Researcher: The target is a DUF1569 domain-containing protein from Planctomycetota.
Target sequence: MPVDTAKVEGRRQLKFSTLDDILAELERLNQSKLRTLGNWSPGQILRHLSVPMDWCLDGAKVQAPWYVRLFGWFMKNRFLRNPMPAGFALPEATAKYLVPEETSWEEGLRILRTSIQRLKTESQRHRSPFLGELTREQWDQLHCRHAELHLSFLIPEAV
Starting binder sequence: DEDDEEELIDLAGFIIPAMYFGGDDSGSALEKNVEKFKKAYKRLKKKKKSKLADFLYTLIILLLN

Modelled complex:
Amino acid sequence: MPVDTAKVEGRRQLKFSTLDDILAELERLNQSKLRTLGNWSPGQILRHLSVPMDWCLDGAKVQAPWYVRLFGWFMKNRFLRNPMPAGFALPEATAKYLVPEETSWEEGLRILRTSIQRLKTESQRHRSPFLGELTREQWDQLHCRHAELHLSFLIPEAV
Amino acid sequence: DEDDEEELIDLAGFIIPAMYFGGDDSGSALEKNVEKFKKAYKRLKKKKKSKLADFLYTLIILLLN
Repeated sequence: MPVDTAKVEGRRQLKFSTLDDILAELERLNQSKLRTLGNWSPGQILRHLSVPMDWCLDGAKVQAPWYVRLFGWFMKNRFLRNPMPAGFALPEATAKYLVPEETSWEEGLRILRTSIQRLKTESQRHRSPFLGELTREQWDQLHCRHAELHLSFLIPEAV
Repeated sequence: DEDDEEELIDLAGFIIPAMYFGGDDSGSALEKNVEKFKKAYKRLKKKKKSKLADFLYTLIILLLN
């Protein structure tokens, strides 16, 4: 029975300011046994996080209509500053690209570390399919908000 | 009033991005927040006209269909 992620309690409260904060959290999680509160395994979460990171470097596979992009432009600072809410299922149009395949923790970690290294070394960014033009710093903030959401479902337990 | 408009903005800010970008594999938050939005819109409509509220309502209805 799939978990209703809108009703999950006990998610961690995470705040990342930089991509390095995400990496530090991954290293802490890598030293623990992990329990997930949601439906995705720990490895799947890491694979999922890498997709928008790669998309901002390579080009997104989806794009919002112009009127949605106008709204996104209007709301940009709210999305960059505020936590992403849990419990919103991915729509069919994006699910085939964004729902992660089965992935071990080790493979997910390799994938996500690679994506973050690319974000730190490659300079060009594509336009956000929803928010329009973003600076490199604004992209990093969006990735931080996204990582906070999904990593909050991972509960490290003592070995 | 002004608090009702801010509620509509916040709810649209949760609903609209989830339909296009980041989210979960399963969750009931979309339906719940759409219902909250409709209720807040109905309350505001009884009190005053708001072009912003009408725009957000139209946008959400278009995206749901």
The structures and outcomes we discuss are all computed, and no experiment has yet checked any of them. The first candidate carries E6W and Y20L in the binder's helix 1 and D25L in the loop after it. How does it compare with the parent?

Modeller: It probably underperforms the parent, by a wide predicted margin. In the parent, E6 forms a salt bridge with the target's R78, Y20 packs against the target's A64 and V68, and D25 sits only loosely near N39, W40 and A89. The model can't place the variant reliably, so there are no new contacts to read. One likely cost is charge: tryptophan can't replace glutamate's salt bridge. The three mutations aren't separated, though, and the parent stays.

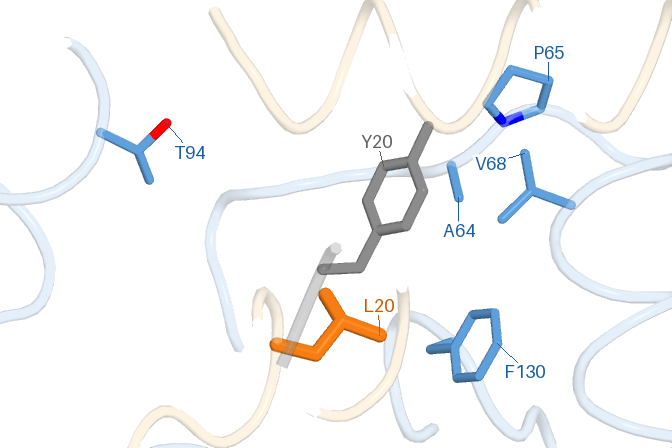
Y20L in the binder, with the target's A64, P65, V68, T94 and F130; the old side chain is gray, the new one orange and the target's residues blue. Throughout, dashed lines are the polar contacts of just the one model drawn; the text goes by what most predictions agree on, which may be fewer bonds.

Researcher: Next, F14D and M19Q, both in helix 1. What happens to binding?

Modeller: Predicted binding increases, by a plain margin. F14 lies against the target's P85 and F88, and D14 still touches both. M19 is merely close to the target's P91, whereas Q19 packs against it and its backbone hydrogen-bonds to T94. Elsewhere, binder L63 lets go of the target's V68. Perhaps the new contacts at Q19 outweigh that loss, but the pair was modelled together, so neither mutation earns the credit alone. Both carry forward into the new parent.

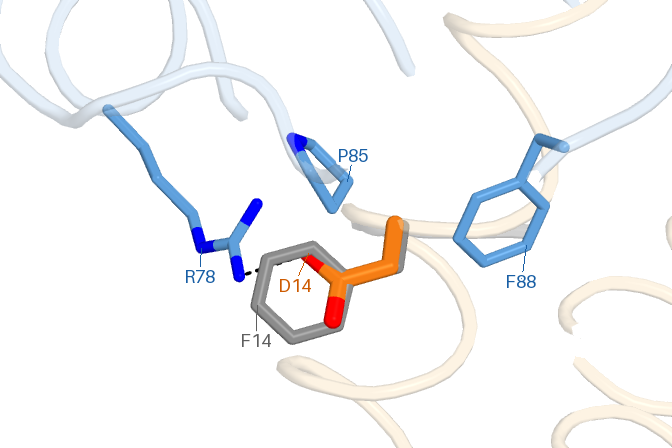
F14D in the binder, with the target's R78, P85 and F88.

Researcher: Claim: a candidate with G23P in the loop and K32Y in helix 2 binds about as well as the parent. True or false?

Modeller: False; the variant is predicted to bind worse. G23 has only loose neighbours on the target, among them F88 and H150. P23 packs against F88, and its backbone hydrogen-bonds to H150. Residue 32 has no steady target contact as lysine or as tyrosine. Binder F21 also gains the target's L131, while D24 packs on G87 and its side chain hydrogen-bonds to that residue's backbone. Those are all gains, so the contacts don't explain the drop. The parent is unchanged.

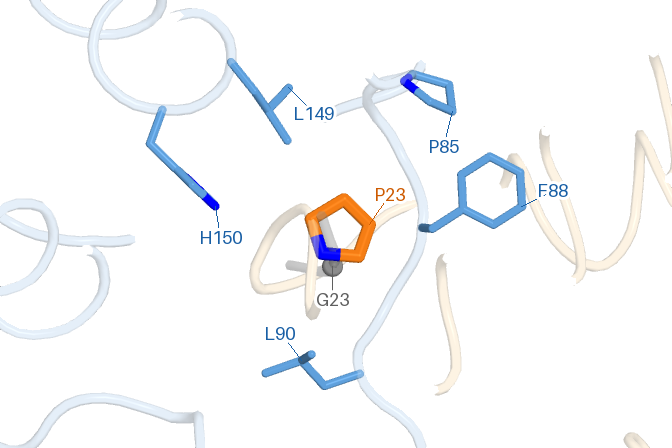
G23P in the binder, with the target's P85, F88, L90, L149 and H150.

Researcher: Now A12L and D14E in helix 1, with L56I in helix 3. Is that a stronger binder than the parent, or a weaker one?

Modeller: A weaker one, and by a large predicted margin. In the parent, A12 and L56 both pack against the target's F71, and D14 touches P85 and F88. No trustworthy placement comes out for the variant, so what replaces those contacts is unknown. D14E keeps the negative charge, which makes it a less obvious suspect than the two changes facing F71, but this candidate can't settle the matter. The parent stays.

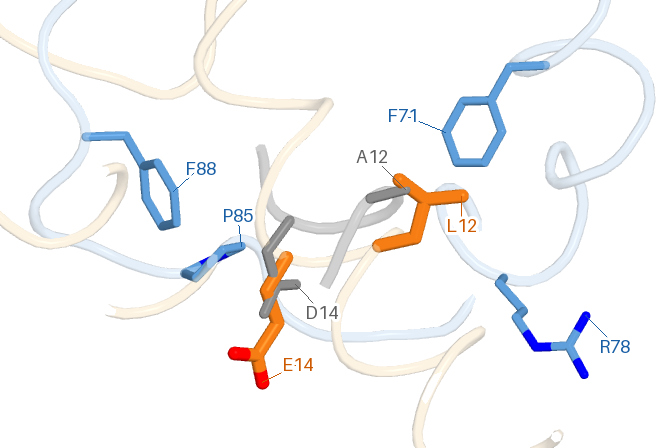
D14E and A12L in the binder, with the target's F71, R78, P85 and F88.

Researcher: D14E comes up again, this time with L59I in helix 3. What verdict would you give it?

Modeller: Neutral; predicted binding is flat. E14 touches the target's P85 and F88, just as D14 does. L59 packs on the target's Y67, V68 and F71; I59 keeps Y67 and F71 but drops V68, which binder L63 picks up. Both swaps are conservative, one in charge and the other in size and greasiness, which probably explains the tie. It also suggests that D14E alone didn't sink the previous candidate. With no gain, the parent remains.

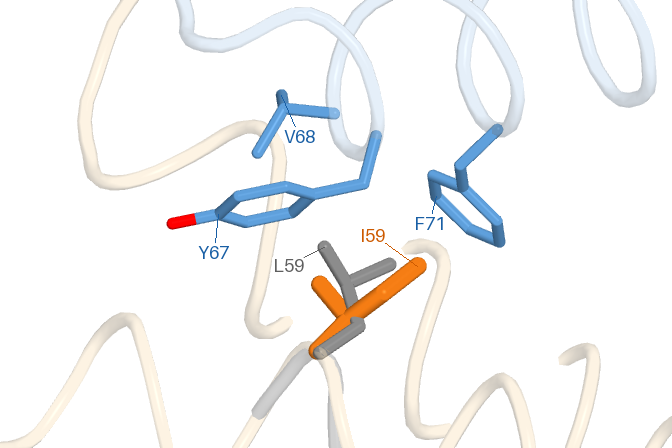
L59I in the binder, with the target's Y67, V68 and F71.

Researcher: How would A18Y in helix 1 and S28V at the start of helix 2 affect the binder?

Modeller: The pair probably falls far below the parent. A18 is a small residue packed on the target's F88. S28 does more: it hydrogen-bonds to the target's D4 through both side chain and backbone, and pairs backbone to backbone with G87. The variant's pose is too uncertain to interpret. Valine's side chain can't hydrogen-bond, so losing the link to D4 is one plausible cause, though the much bulkier Y18 could matter as well. Neither mutation is kept.

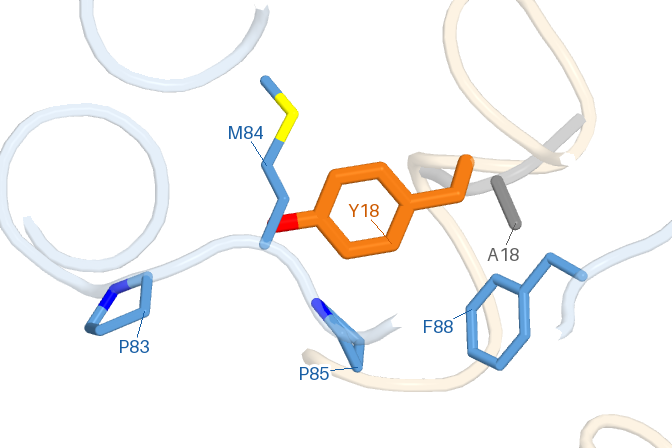
A18Y in the binder, with the target's P83, M84, P85 and F88.

Researcher: I'm considering A12K and F21V in helix 1 plus L59N in helix 3. What happens to binding?

Modeller: It decreases sharply in the predictions. All three parent residues make greasy contacts: A12 with the target's F71, F21 with M84, F130 and L142, and L59 with Y67, V68 and F71. The variant has no dependable pose. K12 and N59 would put polar groups where the parent has nonpolar ones, a likely penalty. L59I held level, so position 59 seems to accept another greasy side chain. The parent stands.

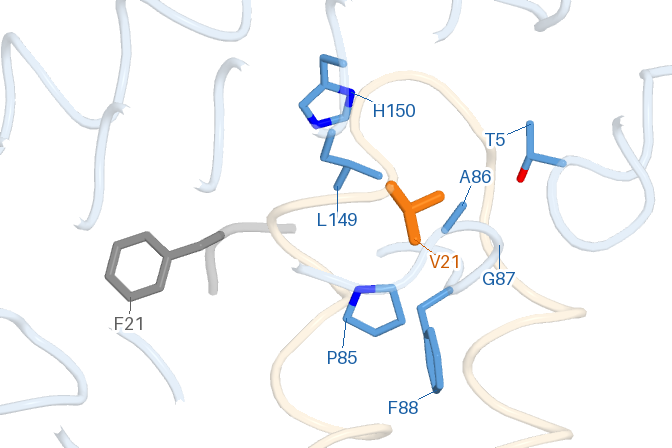
F21V in the binder, with the variant laid onto the earlier design's pose, near the target's T5, P85, A86, G87, F88, L149 and H150.

Researcher: Claim: D10Y in helix 1, G27S in the loop and A29V in helix 2 leave binding about equal. True or false?

Modeller: False; the variant is predicted to bind much worse. D10 sits near the target's R78, and G27 lies loosely among D4, T5, A6, G87 and A89. A29 packs on G87 and F88 and shares a backbone hydrogen bond with G87. Once more, the model commits to no clear arrangement. D10Y removes a negative charge near a positive arginine, which may contribute, but the damage can't be divided among the three. The parent carries on.

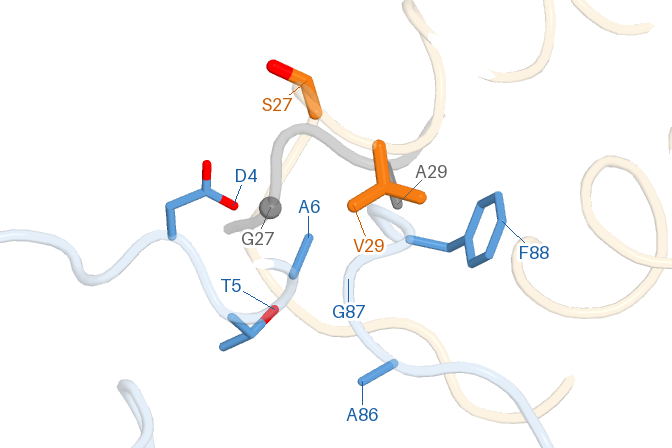
A29V and G27S in the binder, with the target's D4, T5, A6, A86, G87 and F88.

Researcher: Two neighbours in helix 1 next, P17V and A18G. Stronger than the parent, or weaker?

Modeller: A stronger binder, by a plain predicted margin. P17 packs on the target's F79 and F130; V17 keeps both and adds M84 and P85. G18 gives up A18's firm contact with F88 and only grazes its surroundings, and D14 loses F88 too. Meanwhile, binder F21 gains packing on H146 and a backbone hydrogen bond to H150. Valine's wider nonpolar contact may be what pays, but the two mutations arrive together. Both join the parent.

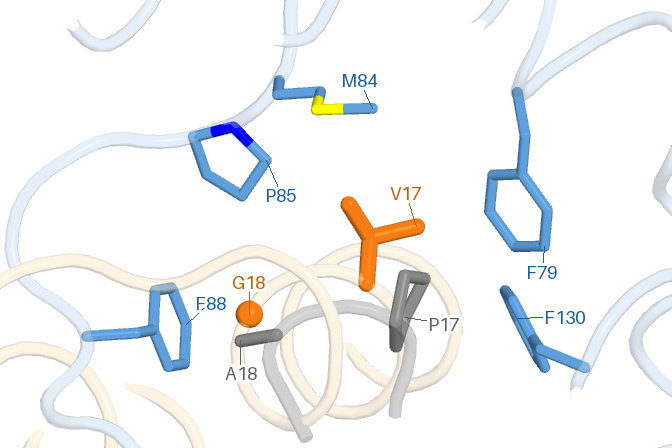
P17V and A18G in the binder, with the target's F79, M84, P85, F88 and F130.

Researcher: What verdict for A29I in helix 2 with L62F in helix 3?

Modeller: Unfavourable; predicted binding goes down. I29 still packs on the target's G87 and F88 and adds A6, but the backbone hydrogen bond between residue 29 and G87 disappears, as does the one from S28 to G87. F62 stays on the target's Y67, as L62 did. Binder D24 gains a backbone hydrogen bond to T5 and a side-chain one to the backbone of W40. Isoleucine's extra bulk may cost the pairing with G87, a poor trade if so. The parent is kept.

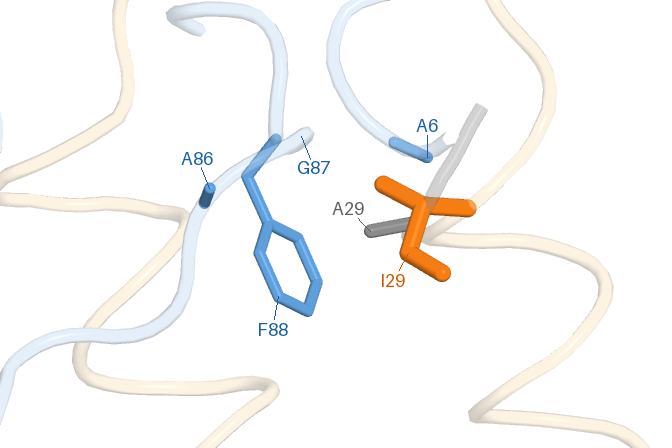
A29I in the binder, with the target's A6, A86, G87 and F88.

Researcher: Three mutations in helix 1 now: A12V, G13A and F21Y. How do they compare with the parent?

Modeller: They probably outperform it by a large margin. A12 and G13 only skirt the target in this parent. V12 packs on F71, and A13 on F71 and F79. Y21 keeps F21's packing on M84, F130, L142 and H146, along with the backbone hydrogen bond to H150, and adds P52. Binder D14 and I15 gain F88 and I16 gains V68, while Y20 loses V68. The added nonpolar surface at 12 and 13 likely helps, though no variant isolates any of the three. All three carry forward.

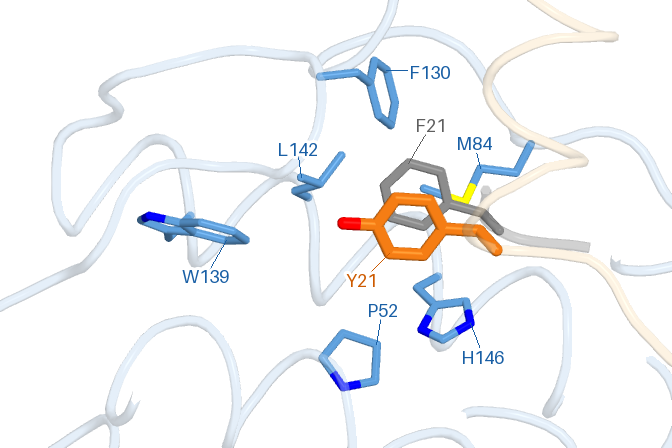
F21Y in the binder, with the target's P52, M84, F130, W139, L142 and H146.

Researcher: With those in the parent, what happens to binding if K32G in helix 2 and L56F in helix 3 are added?

Modeller: Predicted binding decreases, plainly but not drastically. K32 only hovers near the target's A6 and K7, and G32 has no steady contact there. F56 holds on to F71, as L56 does. The one firm loss is elsewhere, where binder I16 no longer packs on F79. Phenylalanine is larger than leucine and may shift its surroundings slightly, but the contacts give only a partial explanation. The parent stays.

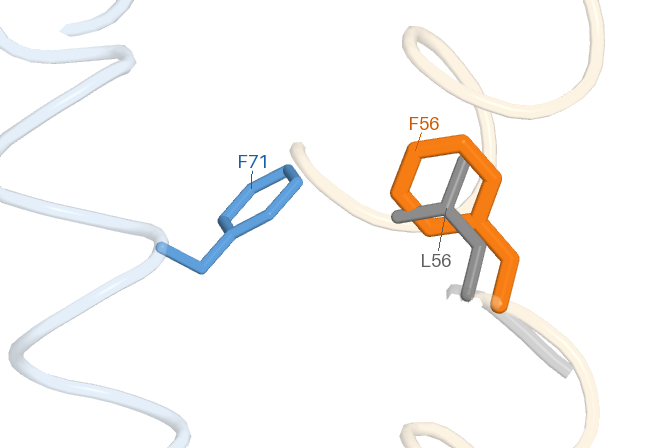
L56F in the binder, with the target's F71.

Researcher: Claim: Q19L in helix 1 and G27H in the loop make no difference. True or false?

Modeller: False; the variant is predicted to bind far worse. L19 keeps the packing on the target's P91 but loses the backbone hydrogen bond to T94, and binder Y20 leaves T94 too. H27 is close only to A89, where G27 brushes several residues. D24 swaps its side-chain hydrogen bond and packing on N39 for a backbone hydrogen bond there. D25 hydrogen-bonds to the backbone of T5 but ends up near the target's D4, where two negative charges probably repel. Neither mutation is adopted.

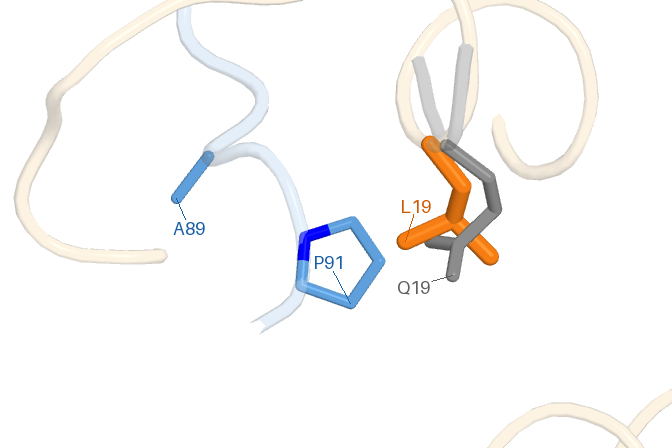
Q19L in the binder, with the target's A89 and P91.

Researcher: D24F in the loop, with A29V in helix 2: a stronger binder or a weaker one?

Modeller: A weaker one, according to the predictions, despite many new contacts. F24 packs on the target's T5, A86, L149, H150 and F153 and takes over the backbone hydrogen bonds to F88 and L90 that G23 makes in the parent. V29 adds A6 and keeps its bond to G87. What goes is D24's hydrogen bond to N39 and its packing on N39 and W40. Phenylalanine can't replace that polar side-chain link, a possible reason, but the contact list as a whole doesn't account for the fall. The parent holds.

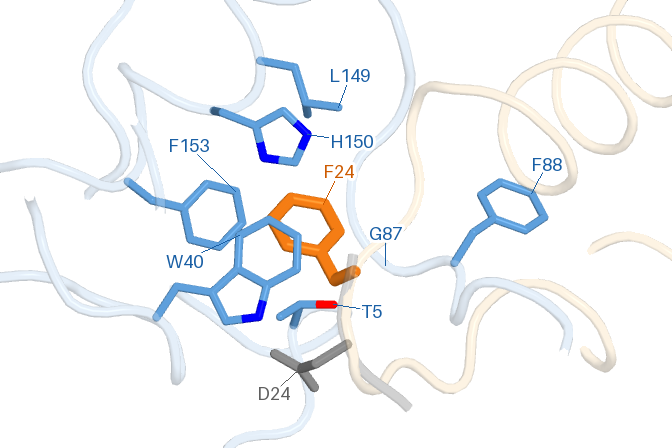
D24F in the binder, with the target's T5, W40, G87, F88, L149, H150 and F153.

Researcher: And your verdict on I16M and Y21V in helix 1 with G27Y in the loop?

Modeller: Unfavourable; predicted binding drops a long way. M16 keeps the target's V68, F71 and F130 but loses F79. V21 retains M84, F130 and L142 while giving up P52, H146 and the backbone hydrogen bond to H150. Y27 merely nears G87 and A89. The backbone bond from Q19 to T94 goes as well, and new contacts from Y20 and D24 don't make up for it. Valine is smaller than tyrosine and has no ring, which probably explains the thinner packing at 21. The parent remains.

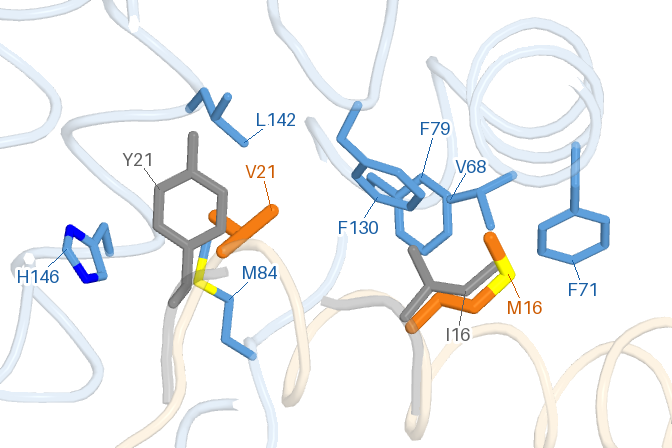
Y21V and I16M in the binder, with the target's V68, F71, F79, M84, F130, L142 and H146.

Researcher: How does D14N in helix 1, together with G22S where that helix meets the loop, affect the binder?

Modeller: It probably underperforms the parent by a wide margin. N14 touches the target's P85 and F88 exactly as D14 does, so what changes there is the charge. S22 packs on M84, where G22 has only loose neighbours. Binder Y20 loses V62 and P129, and Y21 loses its backbone hydrogen bond to H150, while D24 gains contacts with T5 and F88. Since D14E held level, a negative charge at 14 may matter, but G22S could equally be to blame. Neither is kept.

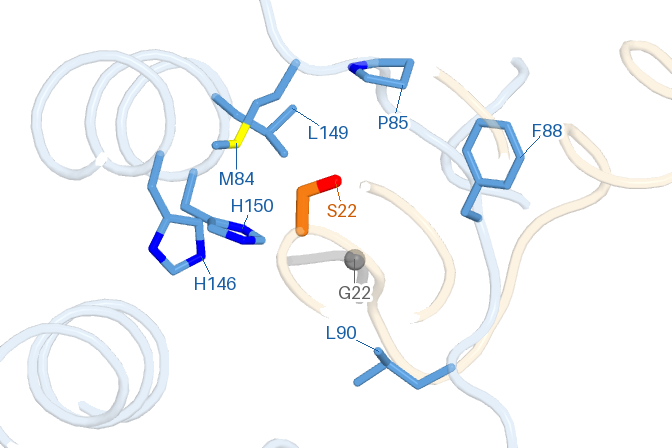
G22S in the binder, with the target's M84, P85, F88, L90, H146, L149 and H150.

Researcher: What happens to binding with Y21E in helix 1 and D25E in the loop?

Modeller: It decreases, with a large predicted loss. E21 still reaches the target's M84, F130 and L142 but drops its packing on P52 and H146, and its backbone hydrogen bond moves from H150 to H146. E25 gains a hydrogen bond and packing on W40. Nearby, binder I16 loses V68 and F79, and V17 loses M84. A charged side chain among mostly nonpolar neighbours is the likeliest problem. The parent stays.

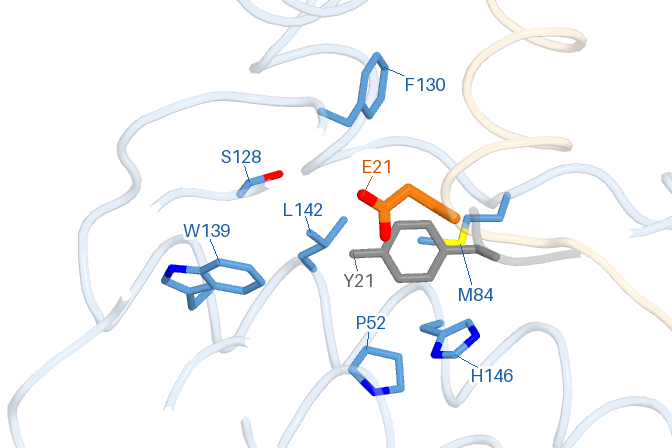
Y21E in the binder, with the target's P52, M84, S128, F130, W139, L142 and H146.

Researcher: Claim: V17L in helix 1 and G22E beside the loop leave binding about the same. True or false?

Modeller: False; the variant is predicted to bind far worse. V17 packs on the target's F79, M84 and P85, and G22 lies loosely near W40, H48, F88, L90 and H150. The predicted complex is too unsure to show what replaces this. G22S also came with a large drop, so a side chain at 22 may simply be too big, although each time a second mutation was present. The parent is unchanged.

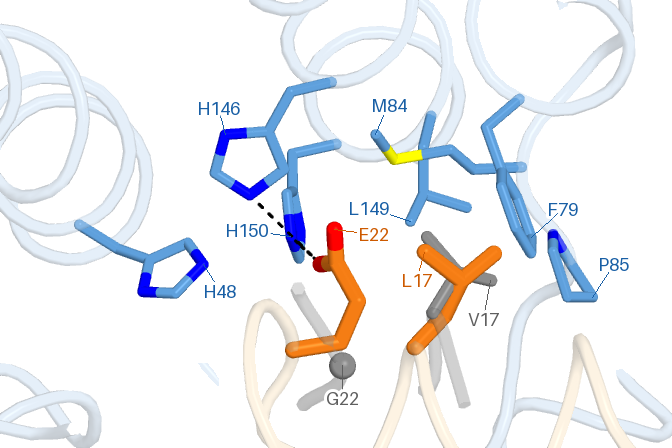
V17L and G22E in the binder, with the target's H48, F79, M84, P85, H146, L149 and H150.

Researcher: Which design comes out best overall, then?

Modeller: The parent that gained A12V, G13A and F21Y, on top of F14D, M19Q, P17V and A18G. It is predicted to bind far better than the starting design.
Final binder sequence: DEDDEEELIDLVADIIVGQYYGGDDSGSALEKNVEKFKKAYKRLKKKKKSKLADFLYTLIILLLN

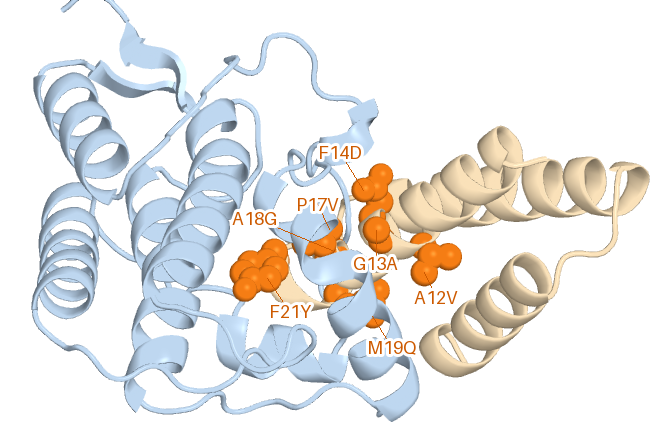
The whole final complex, with the target in pale blue, the binder in pale orange and the side chains that differ from the start as orange spheres.

Researcher: What does this target want from a binder?

Modeller: Above all, the predictions favor a mostly nonpolar helix 1. V12, A13, I16 and V17 cover the target's F71, F79 and their neighbours, so small or medium greasy side chains suit them. Position 21 wants an aromatic residue: tyrosine is in the best design, while valine and glutamate appear only in candidates that fell far behind. At 14, an acid looks best, with aspartate and glutamate about level. D10 pairs with the target's R78 and is worth keeping. Q19 belongs to the best design too, holding P91 and T94.

In the loop, keep glycine at 22, 23 and 27, since every replacement there came with a loss. D24 is best left to bond with N39. At the start of helix 2, S28 holds D4 and G87, and A29 should stay small: valine and isoleucine there never came with a gain. In helix 3, leucines 56, 59 and 62 cover F71 and Y67, and isoleucine is tolerated at 59.

What to avoid is polar or charged groups in the greasy patches, and bulk in the tight loop. Most of these mutations were modelled in groups, so the advice for any single position remains tentative.